The target is a BolA-like protein from Strongyloidea, possibly a single domain of it.

Target sequence: MGTYSMLSVRFRLSFLTTRFCSTKTPAELRMTQLLKDKIAGVTDVEVNDVSSGCGSMYSVFVESTSFKGLSKVAQHKMITGILKDEIKDMHGLSITTKVPK

Starting minibinder sequence: DYKYRYFLFKTIINETEEEEADKEAKDIAKLSKKEIEEFLYFFKIMIKKDKKKKKLIIRIYRRLIKLLKKSGKSLYLLIV

Co-folded model of the target and the binder:
Amino acid sequence: MGTYSMLSVRFRLSFLTTRFCSTKTPAELRMTQLLKDKIAGVTDVEVNDVSSGCGSMYSVFVESTSFKGLSKVAQHKMITGILKDEIKDMHGLSITTKVPK
Amino acid sequence: DYKYRYFLFKTIINETEEEEADKEAKDIAKLSKKEIEEFLYFFKIMIKKDKKKKKLIIRIYRRLIKLLKKSGKSLYLLIV
């Protein structure tokens, strides 16, 4: 056990996340894992709640070798198909796709 | 449904180069009838609103209409 209480450590990490890394909500983590599991050849995934944690607006980034040769419609349809149930509760969604170099 | 397709439409317009327009139109033509109808509506709106991307929007739209006529899709979608 460190010299900090669990509450004190959690509070400090919340202050520091903007400088070093973001703390992800459970929904962001779950969707990130779904995309990693379902899309072949994933090299990077980032899911961000852009509604300050309200769960209503998300930004999704996926980089995958499986996107090579696909149109943007095809790439985005793959992502929205995987996140079909999650999208039902969203007010906004932004998707960005990339083919690795 | 409708919200996600609007965001997809905006992303296509923002990320597609003119030389990729035909490929995008081909894949849009493979969507369901409902999805195609929504995209046609969004194209008509955005041609008037997005002057920077107007040429790209028109090229994708014209190619999509041509593909839909070839495939025998309902001409009602093509009136406008």

All structures and binding outcomes described here are computed predictions, and none comes from an assay.

The first variant carries L31→E, in a loop of the binder. The starting design, which serves as the current lead, has no reliably modelled binding position, so no contacts can be assigned to L31. The variant scores below the lead and is dropped. It cannot be placed on the target with confidence either, so contacts offer no explanation.

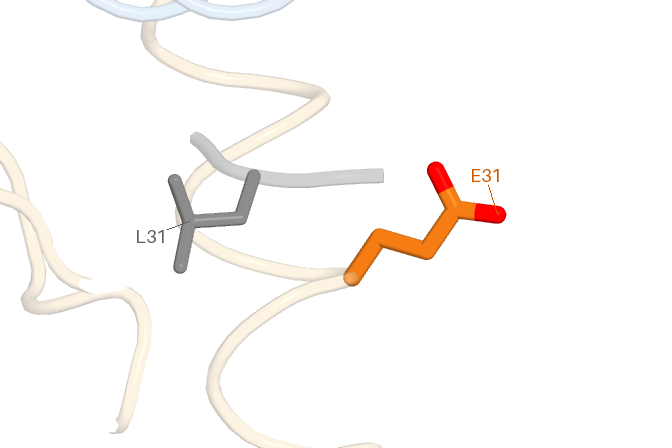
L31→E is shown with the old binder laid onto the new pose and no target residue close enough to draw; close-ups show the old side chain in gray, the new one in orange and target residues in blue. Here and below, any dashes link polar atoms that lie close in one sampled model; some don't hold up in repeat predictions, and the text doesn't count them.

The change T11→S is made in helix 1 of the starting design, where T11 likewise has no assignable partners. Predicted affinity increases greatly, and this variant becomes the current lead. The binder now adopts a defined pose in which S11 hydrogen-bonds to target H76 and packs against target I95. Serine keeps the hydroxyl of threonine but lacks its methyl branch, so it may fit more easily between the target's helix and strand.

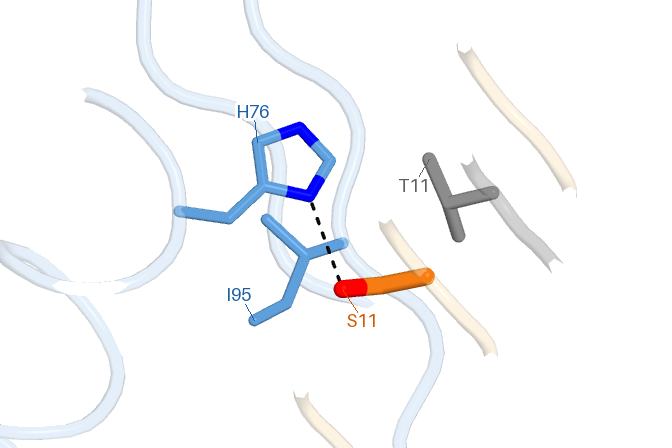
T11→S is shown with target H76 and I95.

In binder helix 2, D27→E lengthens an acidic side chain that lies against target S71 and hydrogen-bonds to it. Predicted affinity is essentially unchanged, and the lead is retained. E27 still touches S71 and reaches target V73, but the hydrogen bond is gone. The added packing may roughly offset the lost polar contact.

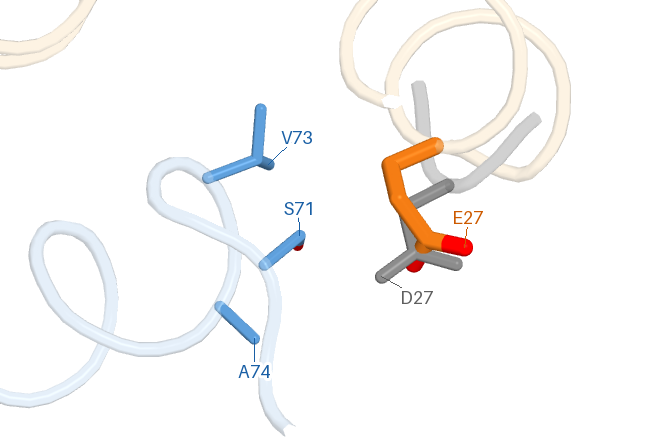
D27→E is shown with target S71, V73 and A74.

The pair L8→Y and I12→F alters helix 1. In the lead, L8 rests against target H76, K77 and T80, and I12 against target K72, V73 and H76. This variant scores far below the lead and is discarded. The model no longer settles on a pose. Both aliphatic side chains sit directly on the target helix, where rigid aromatic rings may be too bulky, although the effects of the two changes cannot be separated.

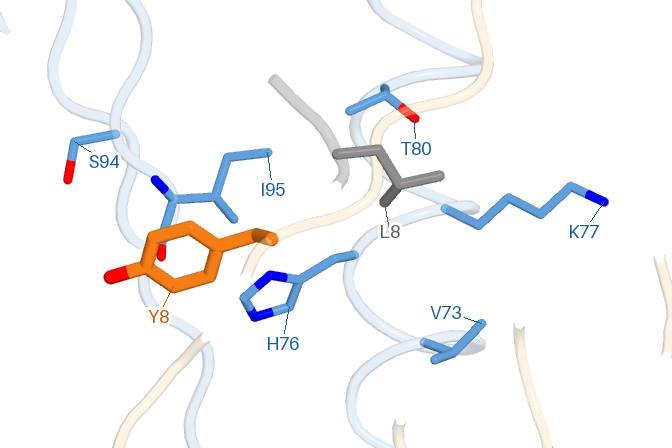
L8→Y is shown, with the variant laid onto the earlier design's pose, beside target V73, H76, K77, T80, S94 and I95.

In binder helix 3, E35→L replaces a glutamate that forms a salt bridge with target K77. A large decrease in predicted affinity follows, and E35 is kept. Leucine still packs against K77 but cannot balance its positive charge. This suggests that the charge pairing matters here and that nonpolar contact is a poor substitute.

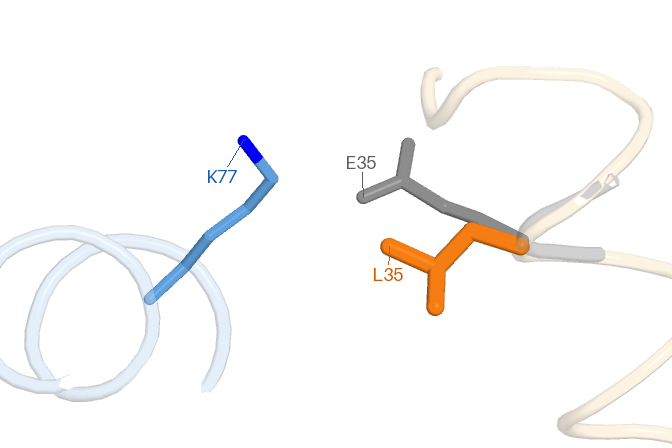
E35→L is shown with target K77.

Another variant combines S11→F and I12→W in helix 1. S11 contacts target H76 and I95, while I12 lies on target K72, V73 and H76. Predicted affinity decreases sharply, leaving the lead in place. No dependable pose remains. Phenylalanine removes the hydroxyl that bonds to H76, and both new rings probably crowd a close-fitting part of the interface. Both variants with an aromatic residue at position 12 lose the pose, but each also carries a second change that could be responsible.

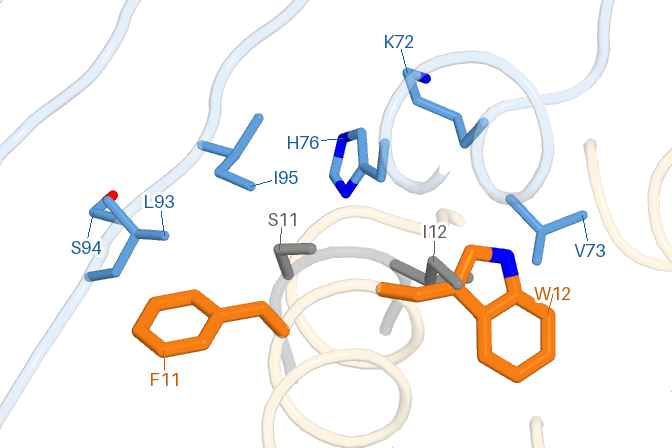
S11→F and I12→W are shown with target K72, V73, H76, L93, S94 and I95.

The change F7→L, also in helix 1, replaces a ring that spreads across target I87, M90, H91, G92 and L93. The variant scores far above the current lead and takes its place. L7 itself touches less of the target, packing against G92, but its neighbors gain contacts. Binder K3 now meets target K88, and binder Y4 lies against target K84 and hydrogen-bonds to the backbone of target G81. The smaller side chain plausibly lets the start of helix 1 settle against the target, so a residue with many contacts is not necessarily the best fit.

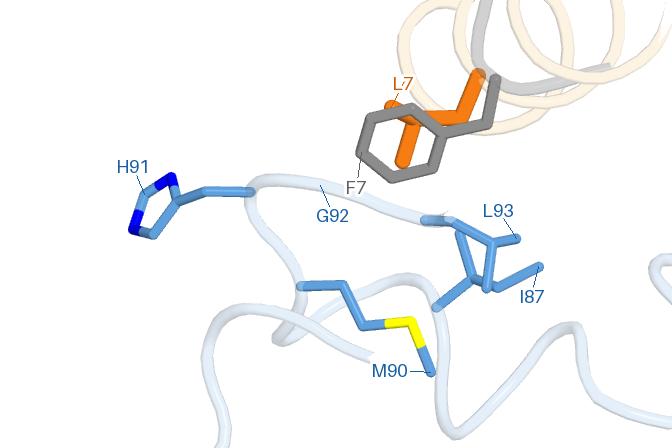
F7→L is shown with target I87, M90, H91, G92 and L93.

Further along helix 1, E15→S shortens a side chain that packs against target K72, H76 and T96. The glutamate also hydrogen-bonds to H76 and to both the side chain and backbone of target T97. Predicted affinity decreases, and the change is not adopted. S15 retains only a hydrogen bond to H76. Serine appears too short to link the target's helix and strand as glutamate does.

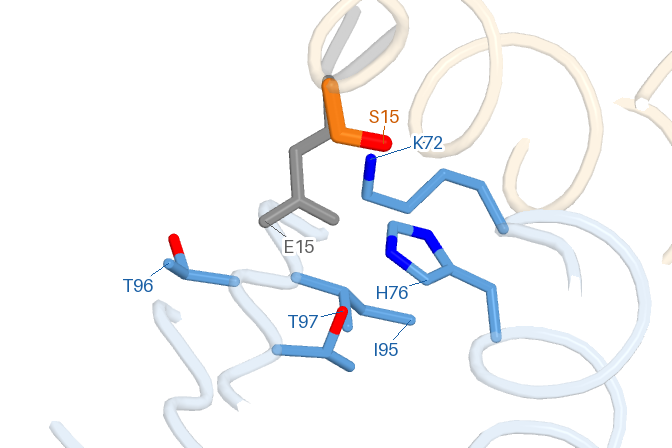
E15→S is shown with target K72, H76, I95, T96 and T97.

The change D27→E returns, this time with E38→M in helix 3. D27 packs against and hydrogen-bonds to target S71, whereas E38 has no persistent partner on the target. Together the changes increase predicted affinity, and both are carried forward in the new lead. E27 again lies against target S71 and V73, and M38 stays off the interface. Elsewhere, binder I12 loses contact with target K72, and binder R5 comes close to the like-charged target K77. These contacts do not readily explain the gain. Since D27→E alone was neutral, an indirect effect of M38 is possible, but that comparison preceded F7→L and does not isolate it.

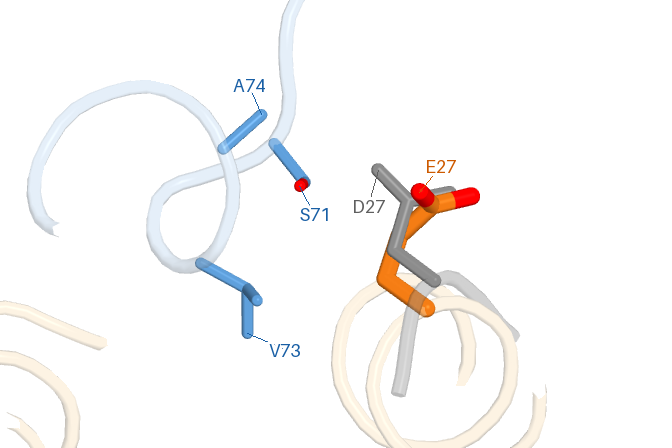
D27→E is shown with target S71, V73 and A74.

In helix 3, E37→D shortens a residue that makes no lasting contact with the target. The variant scores below the current lead and is set aside. D37 does not engage the target either. Aspartate is generally less favorable in helices than glutamate, so the cost may arise within the binder.

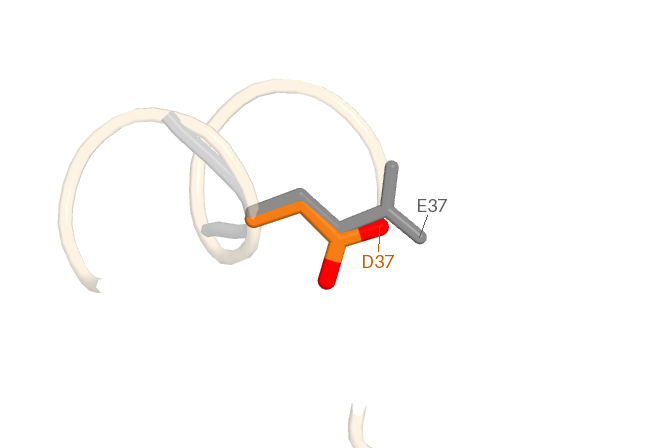
E37→D is shown, with no target residue close enough to draw.

The changes M46→Y, in helix 3, and D50→L, in the following loop, both replace binder residues without stable target contacts. Predicted affinity decreases, so neither is kept. The new side chains also stay clear of the target, and the interface gives no explanation. Altered packing or loop conformation within the binder is possible, but cannot be assigned to either change.

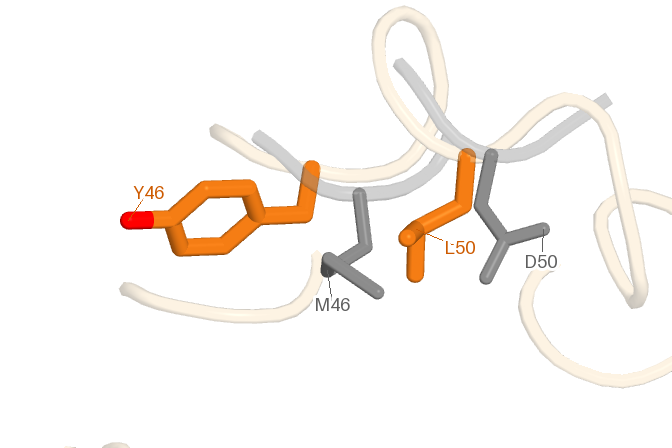
M46→Y and D50→L are shown, with no target residue close enough to draw.

A further variant pairs I47→R in helix 3 with Y61→A in helix 4, where neither original residue consistently touches the target. It scores far below the lead and is rejected. The new residues make no steady target contact, yet the pose shifts. The salt bridge between binder E20 and target K72 is lost, and binder R5 moves away from target K77. Replacing two large, mostly nonpolar side chains may disturb the packing that holds the binding helices in place.

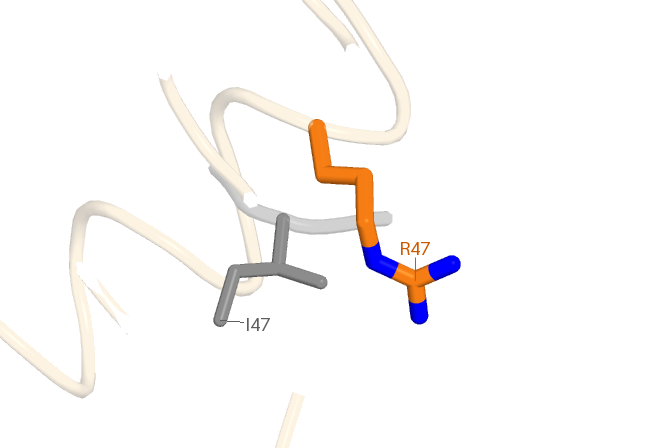
I47→R is shown, with no target residue close enough to draw.

In helix 2, K23→E reverses the charge of a residue that lies against target S71. The decrease in predicted affinity is large, and K23 is retained. The variant has no well-defined pose. Losing a contact with serine seems insufficient to explain this. One possibility is that another negative charge among binder E19, E20, E24 and E27 destabilizes this helix.

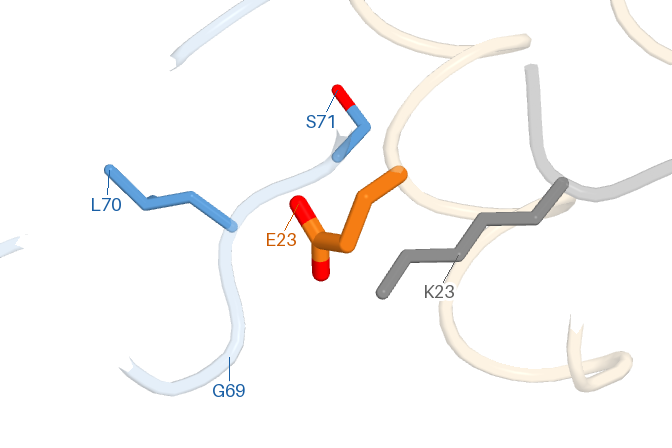
K23→E is shown, with the variant laid onto the earlier design's pose, beside target G69, L70 and S71.

The change T16→V lies in the loop after helix 1, where threonine only grazes target K72. The variant scores about level with the lead, which is kept. V16 packs against K72, binder I12 gains a backbone hydrogen bond with target H76, and R5 no longer approaches target K77. These apparently favorable adjustments bring no clear benefit, suggesting that this edge position accepts either of two similarly shaped side chains.

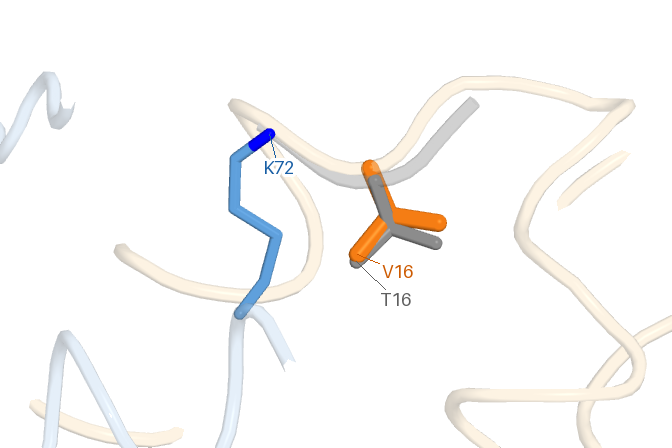
T16→V is shown with target K72.

The pair E15→W and E24→S replaces two interface glutamates. E15 contacts target K72, H76, T96 and T97. E24, in helix 2, packs against target S71, K72 and V73 and hydrogen-bonds to the backbone of the latter two. Predicted affinity decreases steeply, and the lead stands. The binder can no longer be positioned with confidence. Tryptophan cannot reproduce the hydrogen bonding of a carboxylate, and serine probably cannot reach the backbone at the start of the target helix. The result agrees with E15→S, although the share due to E24→S is unknown.

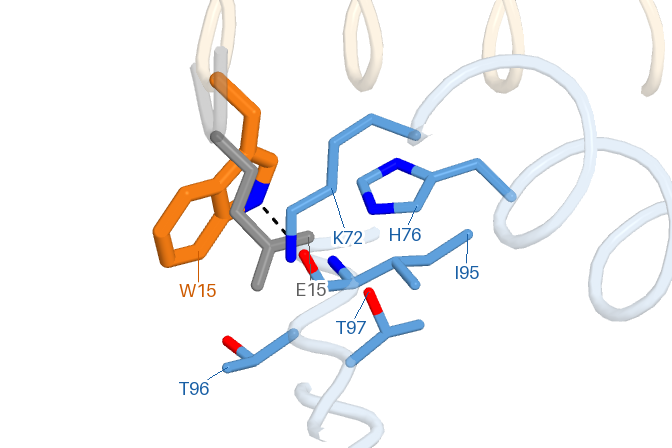
E15→W is shown with target K72, H76, I95, T96 and T97.

Another variant joins E19→K in helix 2 with M46→Y in helix 3, both at positions lacking regular target contact. Predicted affinity holds roughly steady, and the changes are not adopted. Both new residues remain off the interface. Binder I12 gains a backbone hydrogen bond with target H76, Y4 loses its bond to target G81, and R5 moves away from target K77. The tolerance of Y46 here points toward D50→L as the cause of the earlier decrease, unless K19 is compensating.

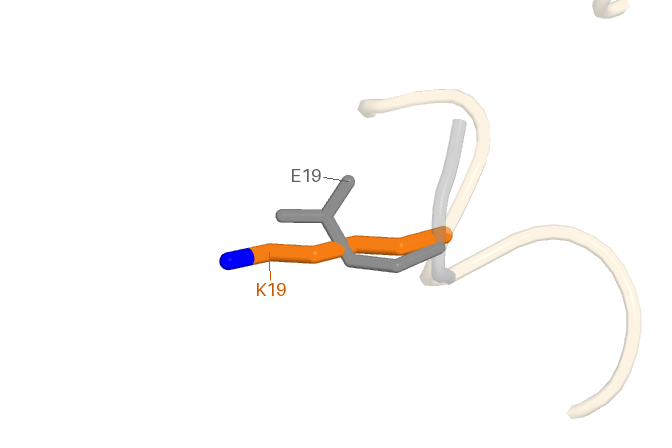
E19→K is shown, with no target residue close enough to draw.

The best design overall carries F7→L, T11→S, D27→E and E38→M. It scores far above the starting design and has a confidently predicted interface.

Final sequence: DYKYRYLLFKSIINETEEEEADKEAKEIAKLSKKEIEMFLYFFKIMIKKDKKKKKLIIRIYRRLIKLLKKSGKSLYLLIV

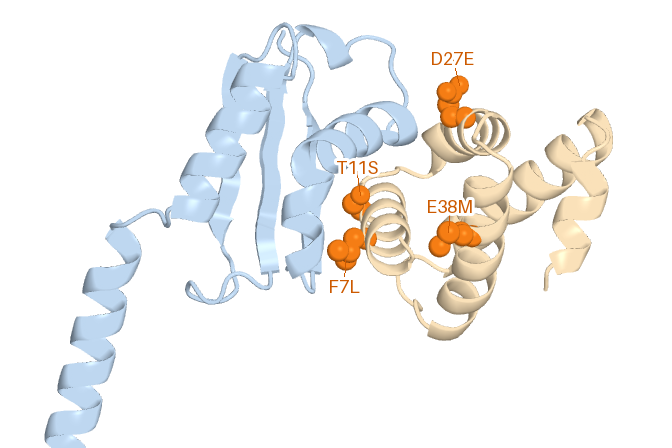
The final complex is shown with the target in pale blue, the binder in pale orange and side chains that differ from the start as orange spheres.

The predictions favor a binder that lays helix 1 along the target helix beginning at K72 and the neighboring strand from G92 to T97. Moderate or small side chains suit this face, with leucine at binder position 7 against target G92 and L93, and serine at 11 against target H76 and I95. Aliphatic L8 and I12 cover the target helix from V73 to T80. At one end, binder Y4 hydrogen-bonds to target T80 and G81, and binder K3 to the backbone of target K88 and M90.

The modelled interface also favors well-placed glutamates. Binder E15 links target H76 and T97, E24 meets the backbone of target K72 and V73, and E20 and E35 pair with target K72 and K77, respectively. Binder K23, E27 and I28 complete the contact around target S71 and V73. The predictions disfavor the added aromatic bulk tried at positions 7, 8, 11 and 12, loss of glutamate at 15 or 35, and a negative charge at 23. They also favor caution away from the interface, where changes at 37 and at 47 with 61 lower predicted affinity without touching the target.